# An antibody against the CI repressor of Paracoccaceae

How does an antibody hold a surface that is oily in one place and strongly charged in the next? That was the problem posed by this site on the CI repressor from Paracoccaceae, where helices and loops set hydrophobic side chains beside exposed backbone and a pair of arginines.

The target sequence was: MSYVAKIIAVFGGVRPMARTIGQPVSTVQSWKDRESIPDECKVEVLLCANRLGLGIVREDFFPTLPEDQQGAA

The starting antibody Fv was: VH: EVQLVQSGAEVKKPGESLKISCKGSGYTFTSYDIGWVRQMPGKGLEWMGFIHIKLSVINYAPSFQGQVTISADKSISTAYLQWSSLKASDTAMYYCARKEGDDDYGGFDSWGQGTLVTVSS VL: DIQMTQSPSSLSASVGDRVTITCRASQSVDLALAWYQQKPGKAPKLLIYAASSLQSGVPSRFSGSGSGTDFTLTISSLQPEDFATYYCQQQEAIFLTFGQGTKVEIK

The predicted pose of the binder on its target:
């Protein structure tokens, strides 16, 4: 299960996400198909989710770690 | 046969907690989202939010964020709606409904029978 | 948020009449529009999804049309069991919304 699929589900689907973050539907669909959101887009997605109270955090843009997450500097 | 069976009617006092259930059967529970809809007496339908069952992701409508908790237990194919402190204004009929996950154009094609919640002193 | 406005709020009709209910979205919802029927004391029932696709088991006298902001539910020849309240719903936006409902009553 990719992190992209989870983030898209938080936004309610590909089309609702595209509308909400101001990206083309084809772009969000491409992220789903590639299982990757470009790094330059991750911050915008996170800020949009926070503005809407969707509960997405930075850690949601990475695969689940096997242990406790280590802080990044 | 696809069914969503909700827990029975509840009569509560303000300030009490409540958790109502919606059990799915006759289909692959994890392939569908479960949404919750409120209908106040004599009023229309109001969307409350949903849970993406497969991914355990929850989306609340803004007016219900922080007012209710949506959850599910995949092992018993059951979704839940709960209040930590009921208000008289929570008196309503509550429906659960399913929609095929990841289908932006699909509808809510099966509905529970509803759970009437009455909150009065 | 996308507001859905139904017209009319209520109507009276006779068996056999052609009934048209409209639903207007405050912003484009593309084809992400569904119609539901609700009878008193019963759960809603899906009639139409994707603006015009008829749900399995729904009589062919029901049809949906439109895209974008203006949508129509049509009942070609009203039957006794069709007296109910009808709701449109959009799911194009992150937060789903229903129209306020249209009550179809016996004339």
């Amino acid at each position: 299960m990719s992190y992209v699929a989870k983030i898209i589900a938080v936004f309610g689907g590909v089309r609702p996400m595209a509308r909400t973050i101001g990206q083309p539907v084809s772009t969000v669909q491409s992220w789903k198909d590639r299982e990757s959101i470009p790094d330059e887009c991750k911050v915008e997605v996170l800020l949009c989710a926070n503005r809407l109270g969707l509960g997405i955090v930075r850690e949601d843009f990475f695969p689940t770690l096997p242990e406790d997450q280590q802080g990044a500097a | 046969e696809v069914q969503l069976v909700q827990s029975g009617a509840e009569v509560k006092k303000p300030g009490e907690s409540l958790k109502i259930s919606c059990k799915g059967s006759g289909y692959t529970f994890t392939s569908y989202d479960i949404g919750w809809v409120r209908q106040m007496p004599g009023k229309g339908l109001e969307w409350m939010g949903f849970i993406h069952i497969k991914l355990s992701v929850i989306n609340y409508a803004p007016s219900f964020q922080g007012q209710v908790t949506i959850s599910a237990d995949k092992s018993i194919s059951t979704a839940y709606l709960q209040w930590s402190s009921l208000k008289a204004s929570d008196t309503a009929m509550y429906y659960c409904a399913r929609k095929e996950g990841d289908d932006d154009y699909g509808g809510f094609d099966s509905w529970g029978q509803g759970t009437l919640v009455t909150v009065s002193s | 948020d996308i507001q859905m406005t139904q017209s009319p709020s209520s109507l009276s009709a006779s068996v056999g009449d052609r009934v048209t209910i409209t639903c207007r979205a405050s912003q484009s919802v593309d084809l992400a529009l569904a119609w539901y029927q609700q009878k008193p004391g019963k759960a809603p029932k899906l009639l139409i999804y994707a603006a015009s696709s008829l749900q399995s088991g729904v009589p062919s006298r029901f049809s949906g049309s439109g895209s974008g902001t203006d949508f129509t539910l049509t009942i070609s020849s009203l039957q006794p069991e069709d007296f109910a309240t009808y709701y449109c719903q959009q799911q194009e936006a992150i937060f789903l919304t229903f129209g306020q409902g249209t009550k179809v009553e016996i004339k």

None of these antibodies was made or assayed; all structures and binding effects were computed.

Numbering runs sequentially along each chain. Residues marked heavy or light belong to the antibody, and all others to the target. In the starting model, heavy CDR-H2 lay along the stretch from Met1 to Gly12, while CDR-H3 and the light chain gathered around Arg15 and Arg19. Each mutant was compared with the template, meaning the best design up to that point.

## CDR-H2 and the arginine pair

Changing heavy phenylalanine 50 to tyrosine was expected to leave affinity about the same. Heavy Phe50 had rested against Gly12, whereas tyrosine hydrogen-bonded to the backbone of Ala9. The trade appeared even, and the template stayed.

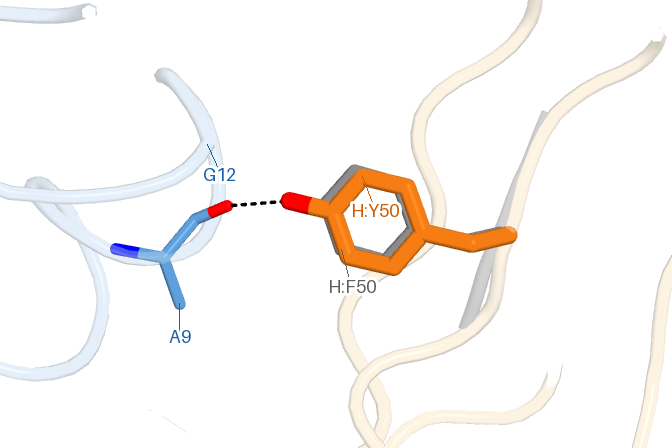
Heavy phenylalanine 50 to tyrosine near Ala9 and Gly12, with the old side chain gray, the new one orange and target residues blue. The close-ups each come from a single predicted structure, whose polar contacts are dashed; only those that persist from model to model count as bonds in the text.

Heavy asparagine 59 to tyrosine, together with light glutamate 92 to histidine, was expected to reduce affinity sharply. Heavy Asn59 had bonded to the Val10 backbone, and light Glu92 in CDR-L3 had formed a salt bridge with Arg15 while touching Arg19. The mutant could not be placed reliably, and neither substitution could be singled out.

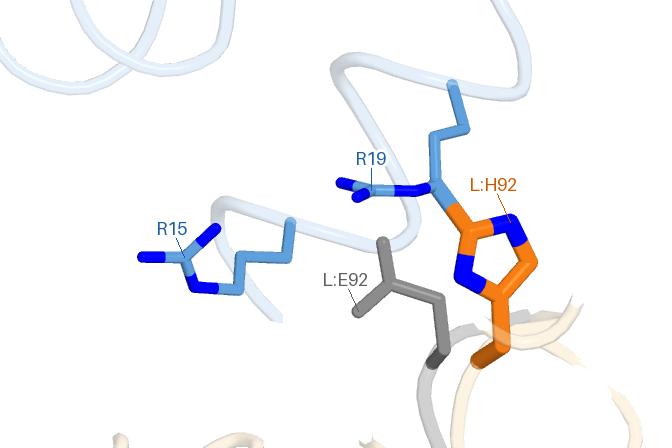
Light glutamate 92 to histidine, with Arg15 and Arg19.

Light alanine 32 to leucine, with light glutamate 92 to serine, was expected to enhance affinity. In CDR-L1, leucine reached Arg15, where alanine had made no lasting contact. Serine hydrogen-bonded to Arg19, and Arg15 lost its salt bridges to both light Glu92 and light Asp30. Arginine offers a hydrocarbon stem as well as a charge, which may have suited leucine. Both substitutions entered the template, with the credit undivided.

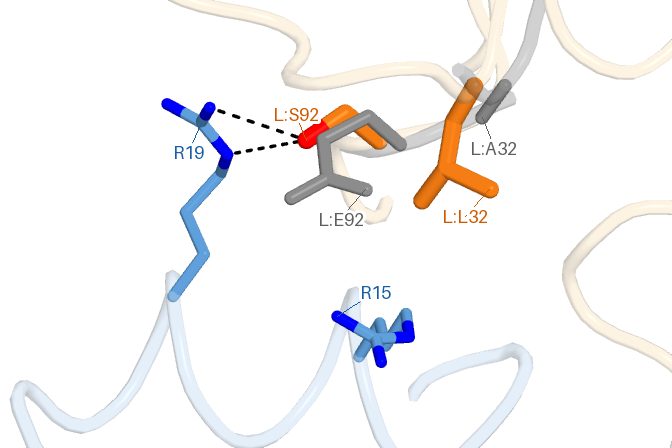
Light alanine 32 to leucine and light glutamate 92 to serine, with Arg15 and Arg19.

For light glutamine 27 to aspartate, no real change in affinity was expected. This CDR-L1 position exchanged a hydrogen bond to Arg19 for a salt bridge, and light Ile2 came against the same arginine. The cost of stripping water from the charges may have cancelled their attraction. Glutamine stayed.

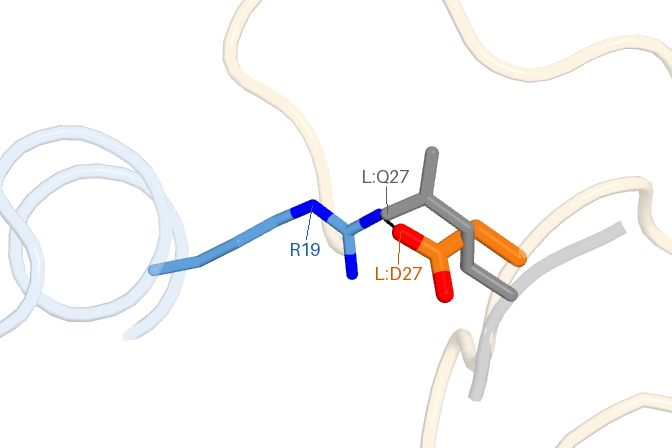
Light glutamine 27 to aspartate, with Arg19.

Heavy asparagine 59 to glycine was expected to enhance affinity, and it became the template. The bond to the Val10 backbone disappeared, as did the contact between heavy Phe50 and Gly12. Elsewhere, light Ile2 met Arg19 and light Asp30 recovered its salt bridge with Arg15. Removing the side chain perhaps let the antibody settle differently.

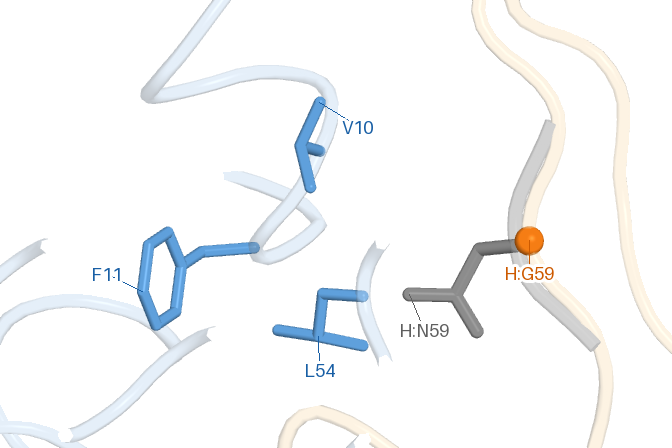
Heavy asparagine 59 to glycine, with Val10, Phe11 and Leu54.

A large reduction in affinity was expected from heavy valine 57 to glutamine. Valine had nestled against Lys6, Ala9 and Val10, and without it the model gave no dependable binding arrangement. A longer, polar side chain was probably a poor match for that largely hydrocarbon patch.

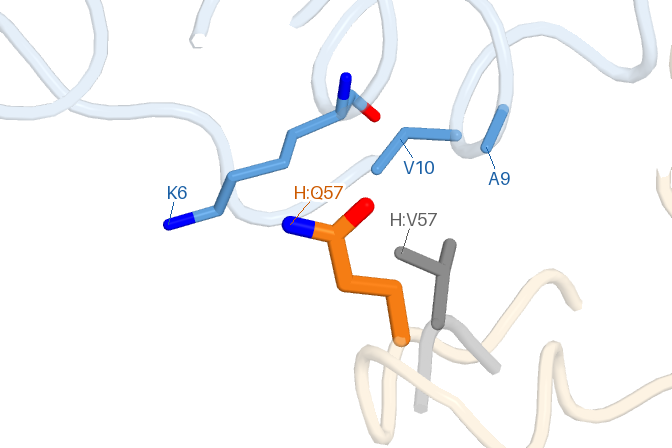
Heavy valine 57 to glutamine, with Lys6, Ala9 and Val10.

## CDR-H3 and its neighbours

Heavy aspartate 104 to serine was expected to reduce affinity. Serine still touched Arg15 but lacked aspartate's hydrogen bond to its backbone. The contacts of light Ile2 with Arg19 and light Asp30 with Arg15 also went, suggesting that aspartate helped position the wider interface.

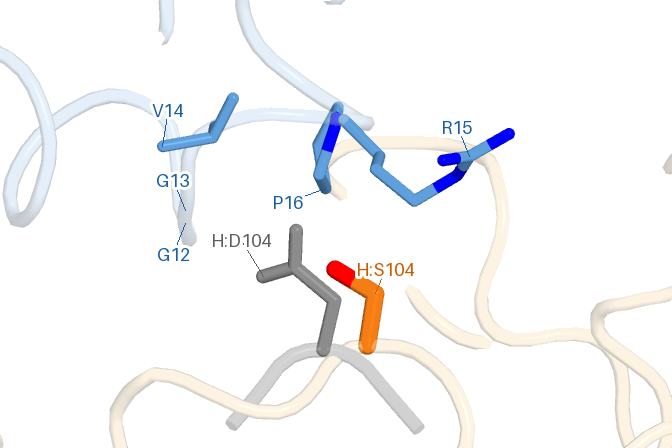
Heavy aspartate 104 to serine, with the target segment from Gly12 to Pro16.

With heavy aspartate 102 to threonine, affinity was expected to fall steeply. Aspartate had only grazed Lys32, and threonine made no persistent contact. So small a difference did not explain the result, though loop shape or longer-range attraction might have mattered.

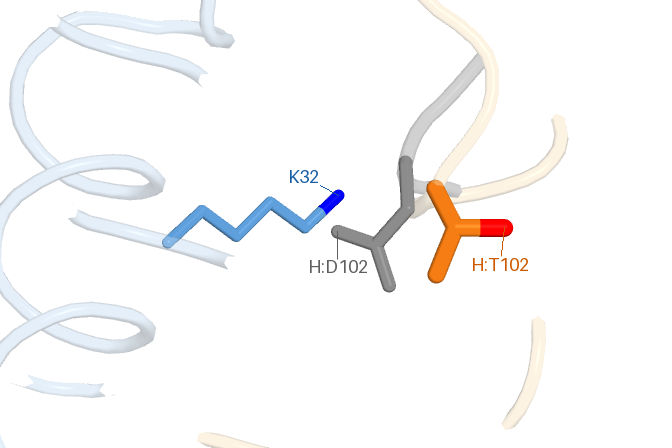
Heavy aspartate 102 to threonine, with Lys32.

Light serine 92 to glutamate, a return to the starting residue, was expected to reduce affinity greatly. In place of serine's hydrogen bond to Arg19, glutamate formed salt bridges with both arginines, but heavy Tyr105 lost its hydrogen bond to Arg15. The acid may have drawn Arg15 away from a better partner. In this template, serine was clearly preferred.

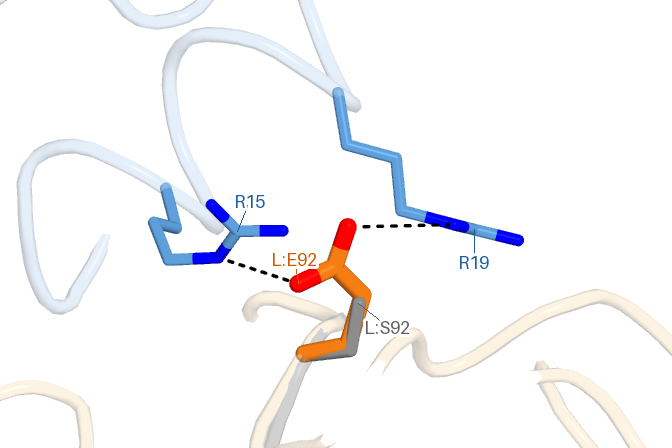
Light serine 92 to glutamate, with Arg15 and Arg19.

Back in CDR-H2, heavy histidine 52 to valine was expected to reduce affinity severely. Histidine had lain against Ala9, and the valine mutant had no trustworthy modelled position. A short, branched side chain apparently could not stand in for the flat ring.

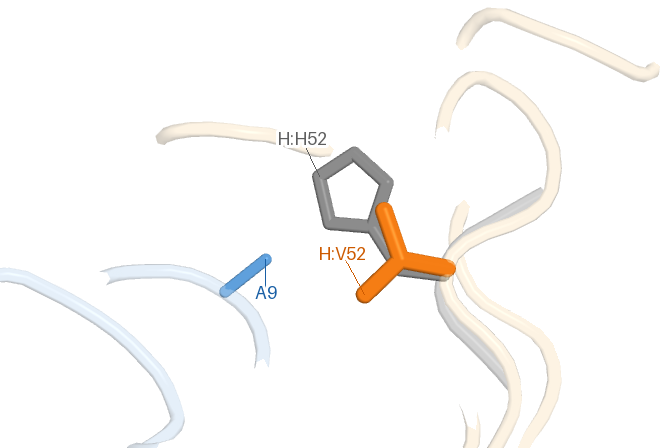
Heavy histidine 52 to valine, with Ala9.

Combining heavy aspartate 102 to glycine with light serine 92 to aspartate was expected to reduce affinity substantially. Glycine gave up the faint contact with Lys32. Light Asp92 bridged both arginines, and again heavy Tyr105 lost its bond to Arg15. That echoed the glutamate mutant, but either substitution could have been responsible.

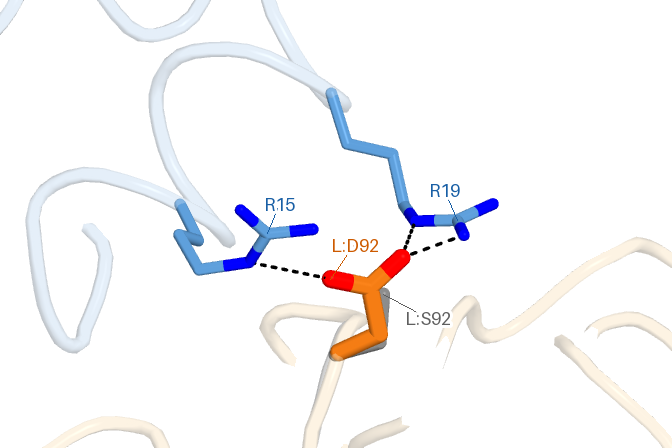
Light serine 92 to aspartate, with Arg15 and Arg19.

Light serine 92 to threonine was expected to reduce affinity. Threonine leaned against Arg19 without making serine's hydrogen bond. Its extra methyl group may have turned the hydroxyl away, so being small and neutral was not enough.

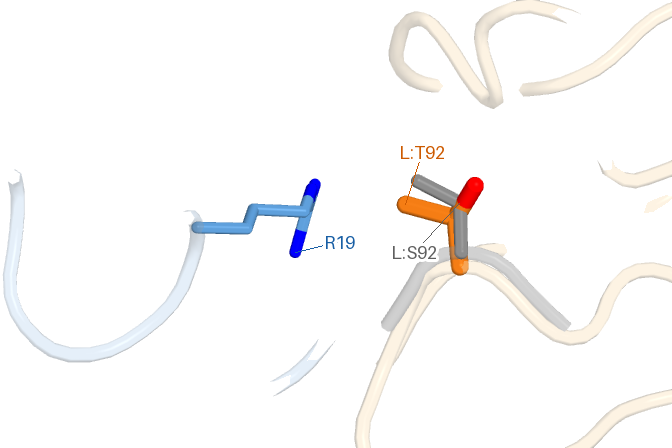
Light serine 92 to threonine, with Arg19.

Enhanced affinity was expected for heavy glycine 101 to serine, which was carried forward. Neither residue made a sustained contact with the target, so the contacts offered no explanation. Serine is less flexible than glycine and might have steadied CDR-H3.

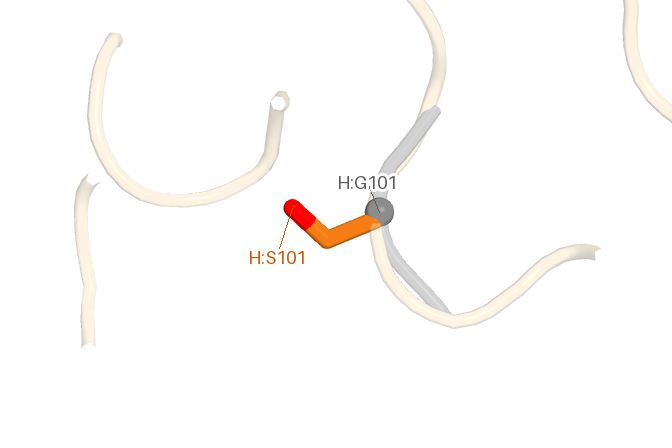
Heavy glycine 101 to serine, with no target residue close enough to be drawn.

## The first helix and the leucine patch

Heavy histidine 52 to lysine was expected to reduce affinity markedly. Lysine kept the Ala9 contact and added Gly12, and heavy Asp102 gained a salt bridge with Lys32, but heavy Val57 slipped off Lys6. Taken with the valine mutant, this suggested that histidine's shape helped seat CDR-H2.

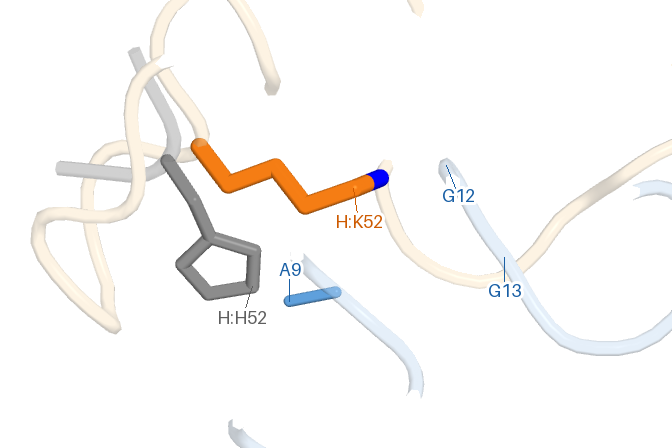
Heavy histidine 52 to lysine, with Ala9, Gly12 and Gly13.

Affinity was expected to hold roughly steady with light phenylalanine 95 to tryptophan. The CDR-L3 ring shifted its contact from Leu54 to Leu52. One hydrophobic partner seemed about as good as the other, and phenylalanine remained.

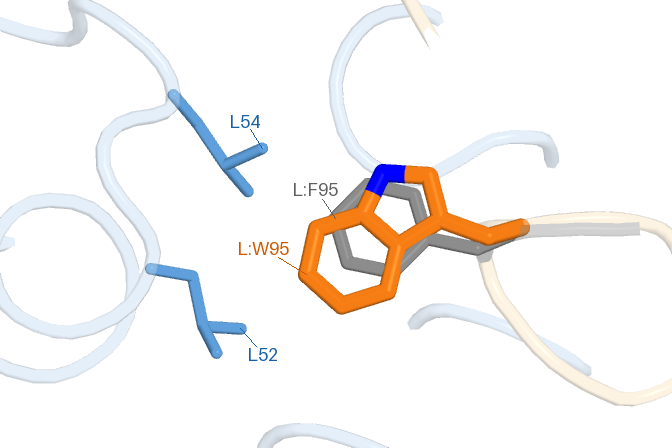
Light phenylalanine 95 to tryptophan, with Leu52 and Leu54.

Heavy phenylalanine 50 to isoleucine, paired with heavy leucine 55 to serine, was expected to reduce affinity drastically. Heavy Phe50 had only brushed Ala9 in this template, while heavy Leu55 had covered Met1 and Ala5. No convincing complex emerged. Losing that hydrophobic cover was a plausible cause, but the substitutions were never separated.

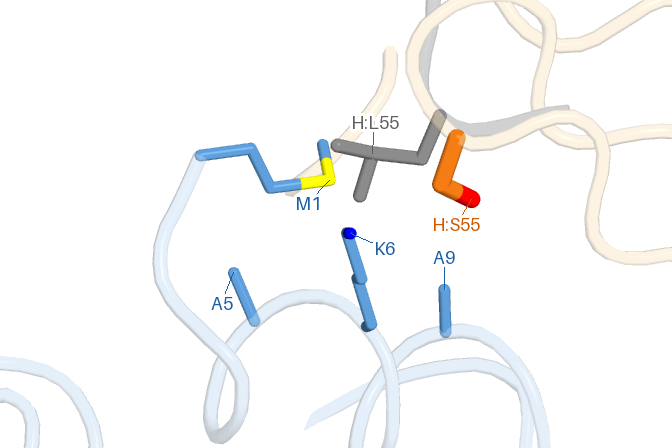
Heavy leucine 55 to serine, with Met1, Ala5, Lys6 and Ala9.

Light isoleucine 94 to valine was expected to enhance affinity, and it was retained. Valine kept the contacts with Phe11 and Leu54, let go of Pro16 and reached Leu52, which light Phe95 now touched as well. Trimming a methylene group may have let CDR-L3 sit more snugly.

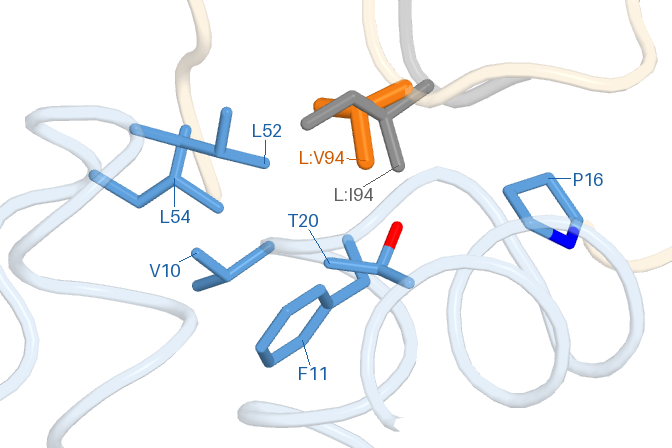
Light isoleucine 94 to valine, with Phe11, Pro16, Leu52 and Leu54 among the residues drawn.

## The whole interface

That mutant was the best design overall. It carried heavy Gly59 and Ser101 with light Leu32, Ser92 and Val94. Its interface was modelled with confidence, and its affinity was expected to be far higher than that of the starting antibody.

Its sequence was: VH: EVQLVQSGAEVKKPGESLKISCKGSGYTFTSYDIGWVRQMPGKGLEWMGFIHIKLSVIGYAPSFQGQVTISADKSISTAYLQWSSLKASDTAMYYCARKESDDDYGGFDSWGQGTLVTVSS VL: DIQMTQSPSSLSASVGDRVTITCRASQSVDLLLAWYQQKPGKAPKLLIYAASSLQSGVPSRFSGSGSGTDFTLTISSLQPEDFATYYCQQQSAVFLTFGQGTKVEIK

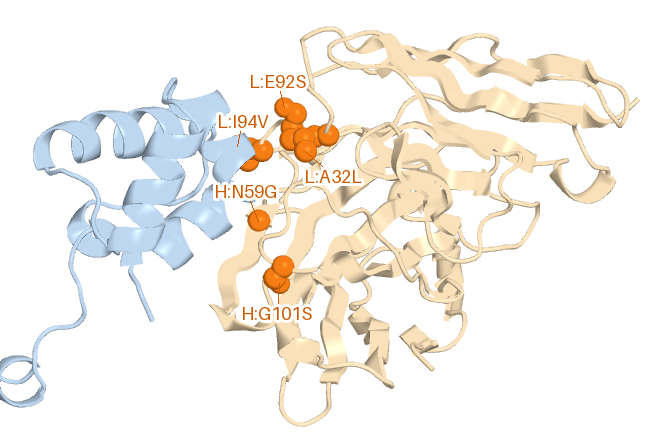
The final complex, with the target pale blue, the antibody pale orange and the side chains that differ from the start as orange spheres.

So what did this target want? Along its first helix, the predictions favored heavy His52 against Ala9 and compact, hydrophobic heavy Val57, with heavy Leu55 alongside and glycine at heavy 59. At Phe11, Leu52 and Leu54, they favored light Val94 beside an aromatic residue at light 95.

Around Arg15, they favored the hydrogen bonds of heavy Asp104 and Tyr105, with light Leu32 lying against the side chain. Arg19 was held by light Gln27, the backbone of light Ser28 and light Ser92. Within CDR-H3, heavy Ser101 and Asp102 were preferred despite little or no direct contact.

The predictions argued against glutamine at heavy 57, valine or lysine at heavy 52, giving up either of those CDR-H3 aspartates, and threonine or an acid at light 92. Even on this positively charged surface, they favored close fit and well-placed hydrogen bonds over additional salt bridges.